Biochemist: The target is a nucleotidyltransferase domain-containing protein from the Terrabacteria group, possibly just one domain of it.

Its sequence is: MDTYGLREEVTAFIVDQARECGIAKVVLFGSRASGRFSEKSDIDLAVYGASFDRYIGILDESCPTLLTFDFVDMSQEVGEGLRERIAQEGVVLYEVCEL

The starting minibinder, 68 residues long, is: VLRREVIKFMRKNPKDYPKLARFLKKQAKKMPASEQELFLIEMSKYANSPDIKIVMARLMEAHKKDNQ

Folding the sequences together gives this model.
Amino acid sequence: MDTYGLREEVTAFIVDQARECGIAKVVLFGSRASGRFSEKSDIDLAVYGASFDRYIGILDESCPTLLTFDFVDMSQEVGEGLRERIAQEGVVLYEVCEL
Amino acid sequence: VLRREVIKFMRKNPKDYPKLARFLKKQAKKMPASEQELFLIEMSKYANSPDIKIVMARLMEAHKKDNQ
């Protein structure tokens, strides 16, 4: 899997905390997902499900990186252009699977 | 100048450690990696509670890992 310029520990933290918080899905989008990023580019995450505020707080406080996050709460109304961009270029990092 | 902004931030956002961490990362982003270490060291000198010291320790470790 492409790392999108993220250390494995960072991606693992994003995924592990999404599971711990009961997040339904996390999608990486923006410059990193499209391959147009620099080393210092933000980590753009679209977050689906409840517990958004708890999850983003944990990432901001405890994720082992100085990179900044830019979060979109997909449980709220999102502009059609932004929703389409996330759908077209997004990479699913985590999605709950009821098996 | 930056110290004053941090103090004002903590007065407005008492015990909001996610916001503190986010604020400090945004300030660090404005400077090259070599200056980020000195910035975090200087800010850690004004950490006057165990919780703020933990935030600062995490940021310094994150800086180290990002620059390995």

What does the site look like?

Structural biologist: It centres on a target loop containing P64, T65 and the hydrophobic L66. Around it lie the target's acidic E9, D42, D60 and E61 and basic R7 and K40. The binder meets this surface with helices 2 and 4. All structures and outcomes here are computed, with no experiments behind them. Each round is compared with the parent sequence, the best design up to that point.

Biochemist: What happens with R22F/K26Y, in the binder's helix 2?

Structural biologist: It ranks far worse. Binder R22 forms a salt bridge with target D60 and a hydrogen bond to the backbone of target F69, while K26 only grazes target T68. Phenylalanine's ring can make neither bond, which may be why the variant has no reliable placement.

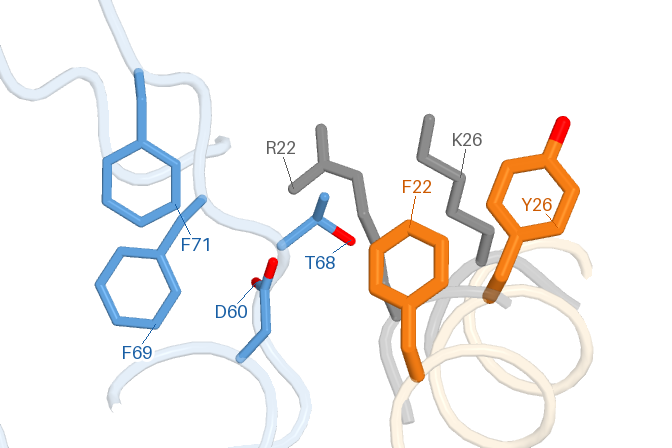
R22F/K26Y near target D60, T68 and F69, with old side chains gray, new ones orange and target residues blue. Throughout, dashed lines are the polar contacts of just the one model drawn; the text goes by what most predictions agree on, which may be fewer bonds.

Biochemist: And L59F/H63Q, in helix 4?

Structural biologist: The modelled interface deteriorates sharply. Both original residues rest against target L66. A bulkier ring and a flexible amide might spoil that fit, but the new complex is too uncertain to show how.

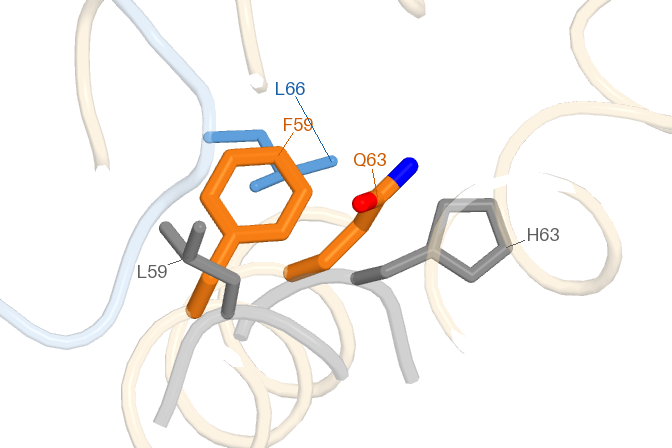
L59F/H63Q overlaid on the parent pose beside target L66.

Biochemist: How does V6I/R22K fare?

Structural biologist: It is predicted to be harmless, ranking about the same, and the parent sequence stays. Position 6, in helix 1, makes no lasting target contact either way. Lysine at 22 keeps arginine's contacts with target D60 and F69, suggesting that either long, positive side chain serves.

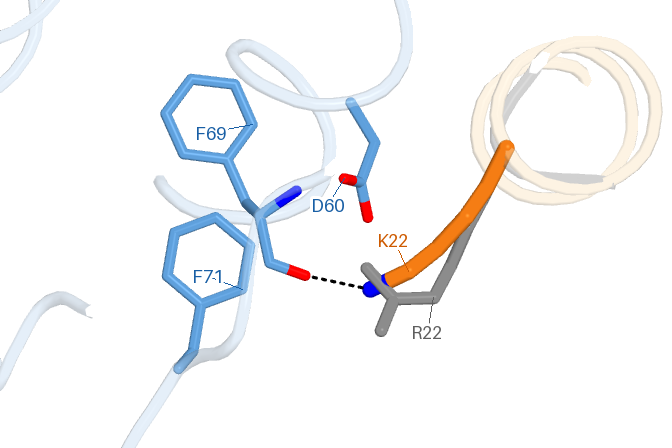
R22K with target D60, F69 and F71.

Biochemist: What about P18R/K29Y, along helix 2?

Structural biologist: The pair is expected to reduce affinity greatly. Binder P18 lies against target G57 and E61, and K29 pairs with target D42. The variant cannot be placed confidently. Arginine may be too large for proline's spot, and tyrosine lacks the charge for a salt bridge.

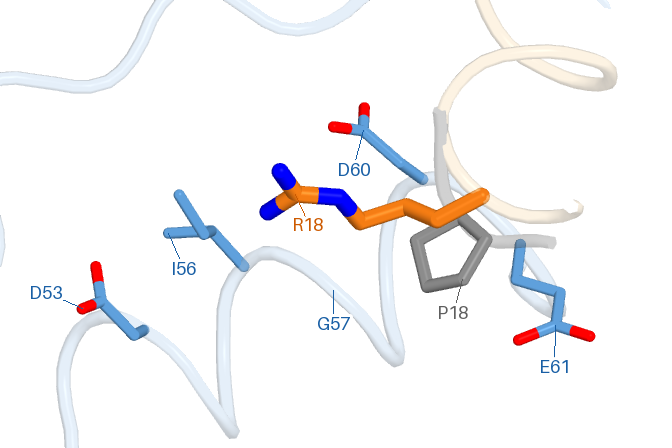
P18R among target D53, I56, G57, D60 and E61.

Biochemist: What does K25M/Q36L do?

Structural biologist: It is predicted to be very harmful, leaving the docking uncertain. From helix 2, K25 leans on target L66 and hydrogen-bonds to the target backbone at D60 and T65. Methionine offers similar reach without the amine for those bonds. Q36, in helix 3, only brushes L66, though its change could contribute too.

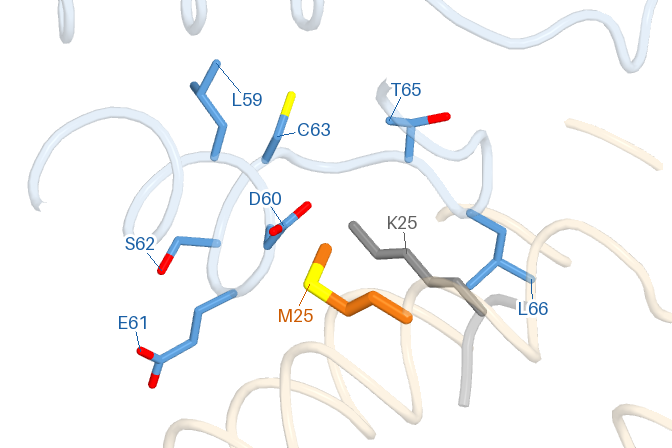
K25M superimposed on the parent pose near target D60, T65 and L66.

Biochemist: And M31E/D66N?

Structural biologist: This ranks far worse, with no dependable pose. Binder D66, in helix 4, forms a salt bridge with target R7 and hydrogen-bonds to target T65 and the L66 backbone. Asparagine keeps the shape but loses the charge, a plausible cost. M31, in a binder loop, scarcely meets target K40, and its share is unknown.

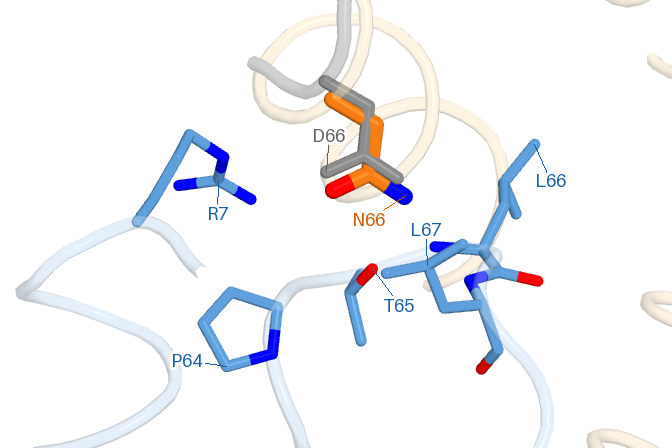
D66N overlaid on the parent pose near target R7, T65 and L66.

Biochemist: How about P18K/A21Y?

Structural biologist: Those changes are expected to hurt badly. On helix 2, P18 sits against target G57 and E61, and A21 skims target D60 and E61. Larger side chains could crowd this close approach, although their contacts cannot be predicted reliably.

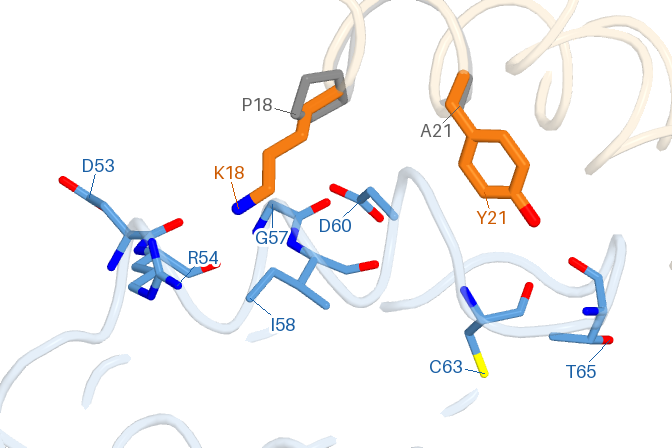
P18K/A21Y on the parent pose, with target residues including G57 and D60.

Biochemist: What comes of H63K/K65W?

Structural biologist: The modelled interface deteriorates severely, and no trustworthy arrangement emerges. In helix 4, H63 touches target L66 and K65 pairs with target E9. The changes put a charge beside a hydrophobic residue and remove one beside an acid, and either could be costly.

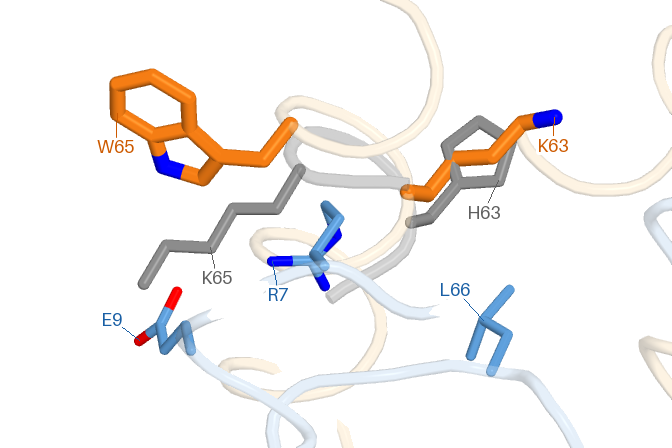
H63K/K65W on the parent pose beside target R7, E9 and L66.

Biochemist: And P32D/K65L?

Structural biologist: It ranks better and becomes the parent sequence. Binder loop position 32 only grazes target K40, before and after. L65 gives up the salt bridge to target E9, while its backbone hydrogen-bonds to target R7. Binder K29 also gains a backbone hydrogen bond to K40. Aspartate may suit that nearby positive charge, but this round cannot separate the two changes.

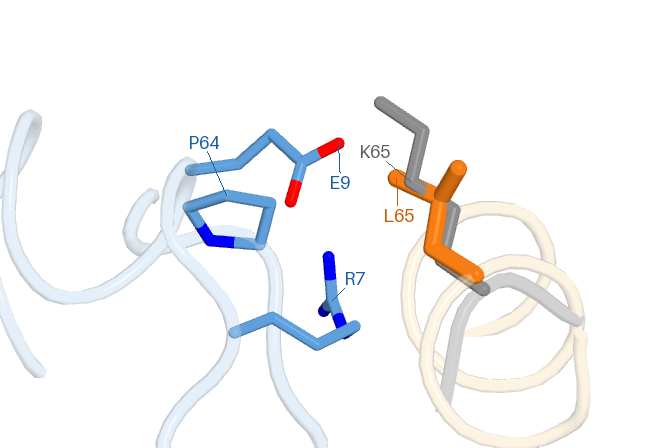
K65L with target R7, E9 and P64.

Biochemist: Where does R22E/K29L land?

Structural biologist: It ranks far worse, and its placement is unresolved. In the parent sequence, R22 and K29 form salt bridges with target D60 and D42 respectively. Glutamate probably repels D60, and leucine offers D42 no charge.

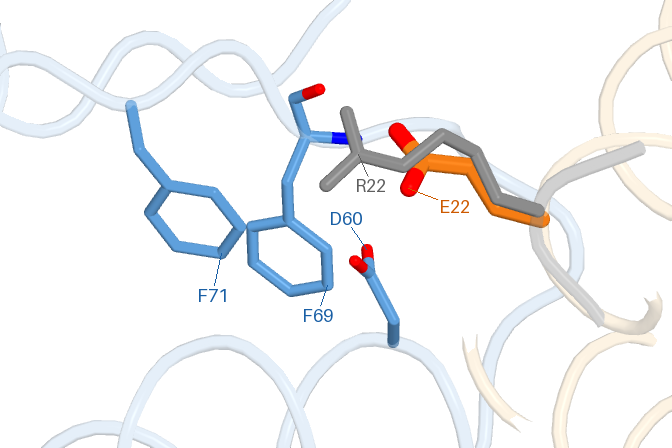
R22E overlaid on the parent pose near target D60, F69 and F71.

Biochemist: What about V1N, at the binder's N-terminus?

Structural biologist: This change is expected to enhance affinity and is carried forward. Neither valine nor asparagine makes a persistent contact with the target, so the contacts do not explain the gain.

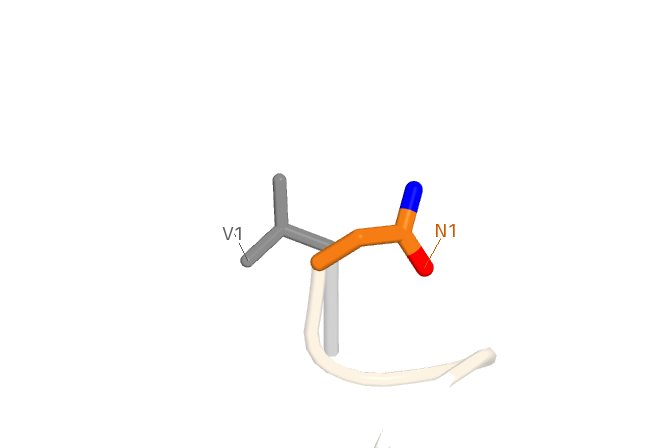
V1N, with no target residue close enough to draw.

Biochemist: How does A62V/D66T do, in helix 4?

Structural biologist: It is predicted to be very harmful. Binder A62 nestles against target P64 and T65, where branched valine may not fit. Threonine cannot reproduce D66's salt bridge to target R7. Both explanations are inferences, since the variant's pose is unreliable.

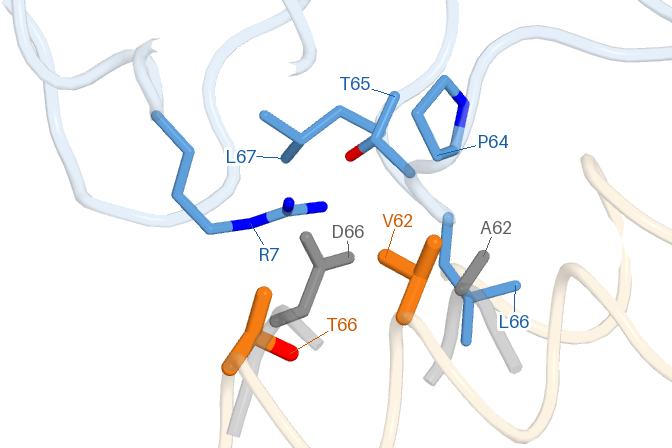
A62V/D66T on the parent pose near target R7, P64 and T65.

Biochemist: And R22E/K26R?

Structural biologist: The modelled interface deteriorates greatly, with no convincing docking. Glutamate again replaces the binder's partner for target D60 and the F69 backbone. Keeping a positive charge at 26, on the fringe of target T68, apparently cannot compensate.

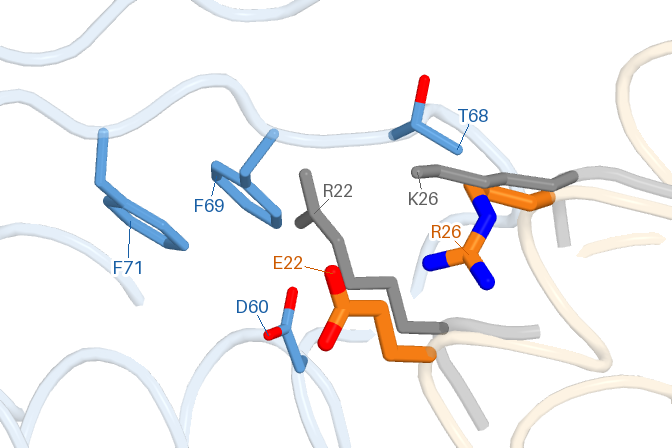
R22E/K26R superimposed on the parent pose beside target D60, T68 and F69.

Biochemist: What is the prediction for K25I/K29E?

Structural biologist: It is expected to reduce affinity sharply. Isoleucine cannot supply K25's hydrogen bonds to the target backbone at D60 and T65, and glutamate at 29 would face target D42 with a like charge. The new contacts themselves remain uncertain.

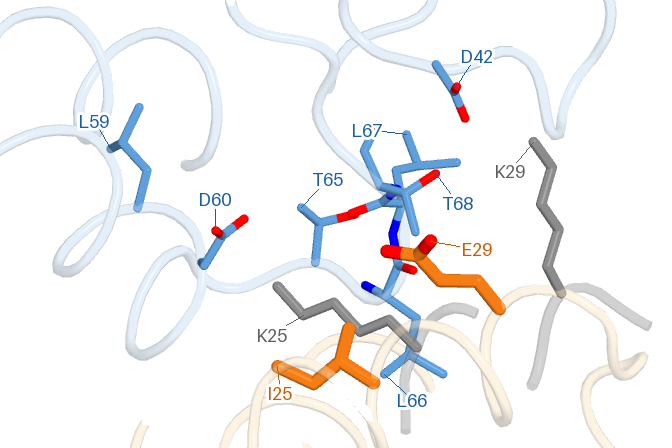
K25I/K29E on the parent pose near target D42, D60, T65 and L66.

Biochemist: And for R22V/D66L?

Structural biologist: That pair is expected to hurt a great deal, and the binder finds no clear position. Hydrophobic side chains replace the partners of target D60 and R7, probably loosening helices 2 and 4 at once.

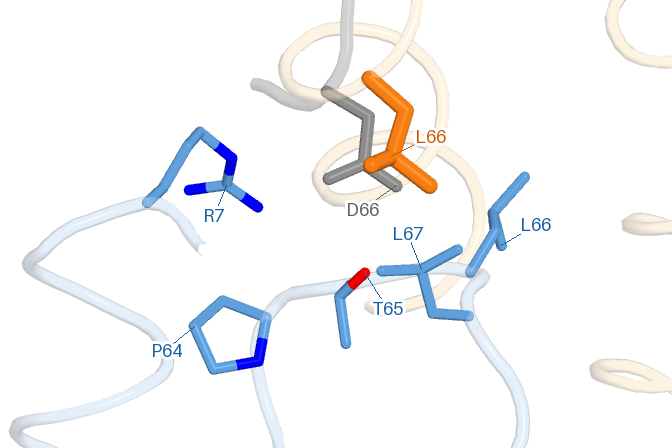
D66L overlaid on the parent pose beside target R7, T65 and L66.

Biochemist: What happens with K26G/A62L?

Structural biologist: It ranks far worse. G26 loses lysine's marginal contact with target T68, and L62 meets target P64 and L66, where alanine meets P64 and T65. The binder shifts: P18 leaves target G57 and E61, R22 stops resting on D60 and forms a salt bridge with E61, and K25 gains a hydrogen bond to the E61 backbone. Leucine's bulk may force the move, and glycine may weaken helix 2.

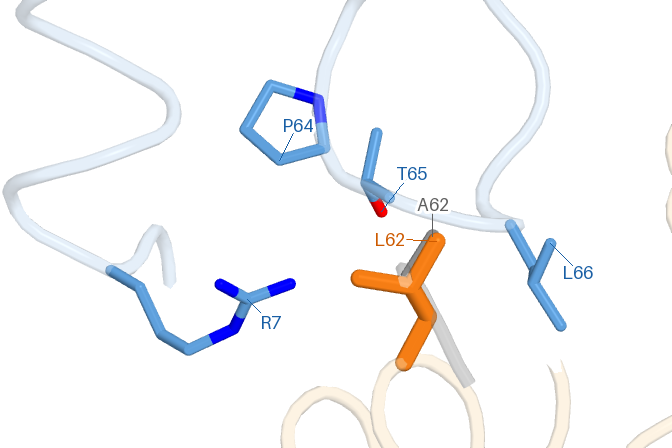
A62L with target R7, P64, T65 and L66.

Biochemist: How about Y17R/L65K?

Structural biologist: The modelled interface improves, and both changes are kept. In helix 2, Y17 hardly reaches target E61, whereas arginine lies against it and forms a salt bridge. K65 restores the pairing with target E9. Elsewhere, binder Q36 settles against target L66 and R58 against E61, while P18 loses its E61 contact and R22 its hydrogen bond to target F69. Both new charges plausibly suit this acidic surface, though neither is tested alone.

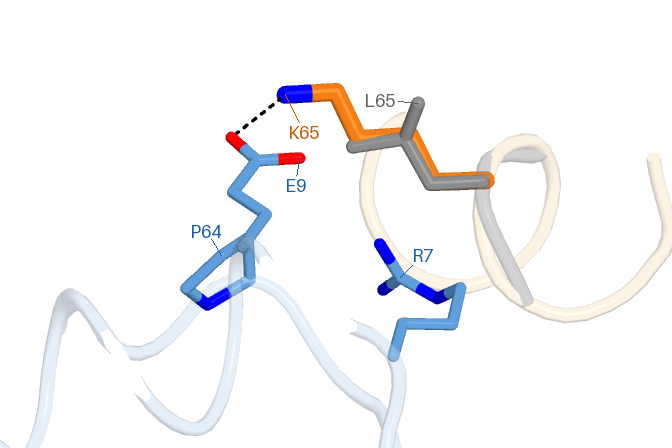
L65K with target R7, E9 and P64.

Biochemist: Which design is best overall?

Structural biologist: That one, which ranks far better than the start. It carries V1N/Y17R/P32D, with position 65 back to lysine.

Its sequence is: NLRREVIKFMRKNPKDRPKLARFLKKQAKKMDASEQELFLIEMSKYANSPDIKIVMARLMEAHKKDNQ

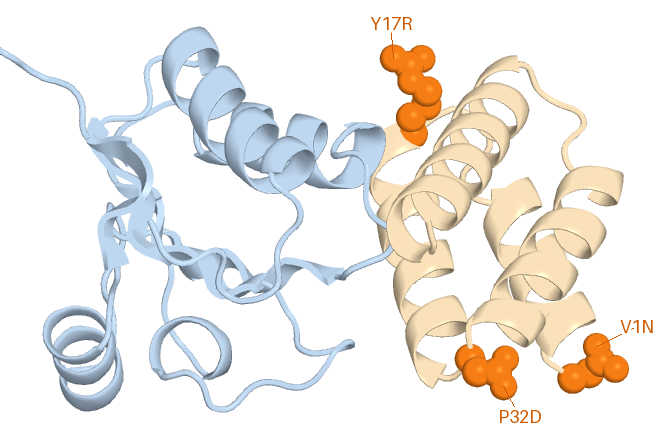
The final complex, with the target pale blue, the binder pale orange and side chains that differ from the start as orange spheres.

Biochemist: So what does this target want from a binder?

Structural biologist: The predictions favor long, positive side chains facing its acids: binder R17 and R58 at target E61, arginine or lysine at 22 for D60, and K29 at D42. K65 pairs with target E9, but that bridge seems negotiable, since leucine also appears there in an improved variant. Binder D66 supplies the opposite charge for target R7 and, like K25, hydrogen-bonds to the target backbone.

They also favor a close fit, with compact binder P18 against target G57, small A62 against target P64 and T65, and binder K25, Q36, L59 and H63 around target L66. N1 and D32 belong to the best design without a clear contact role.

They disfavor acidic or hydrophobic residues at 22 and 29, hydrophobic ones at 25, a neutral residue at 66, extra bulk at 18 or 62, and disturbing the group around target L66. Those warnings all come from paired changes, so they are firmest where different variants agree.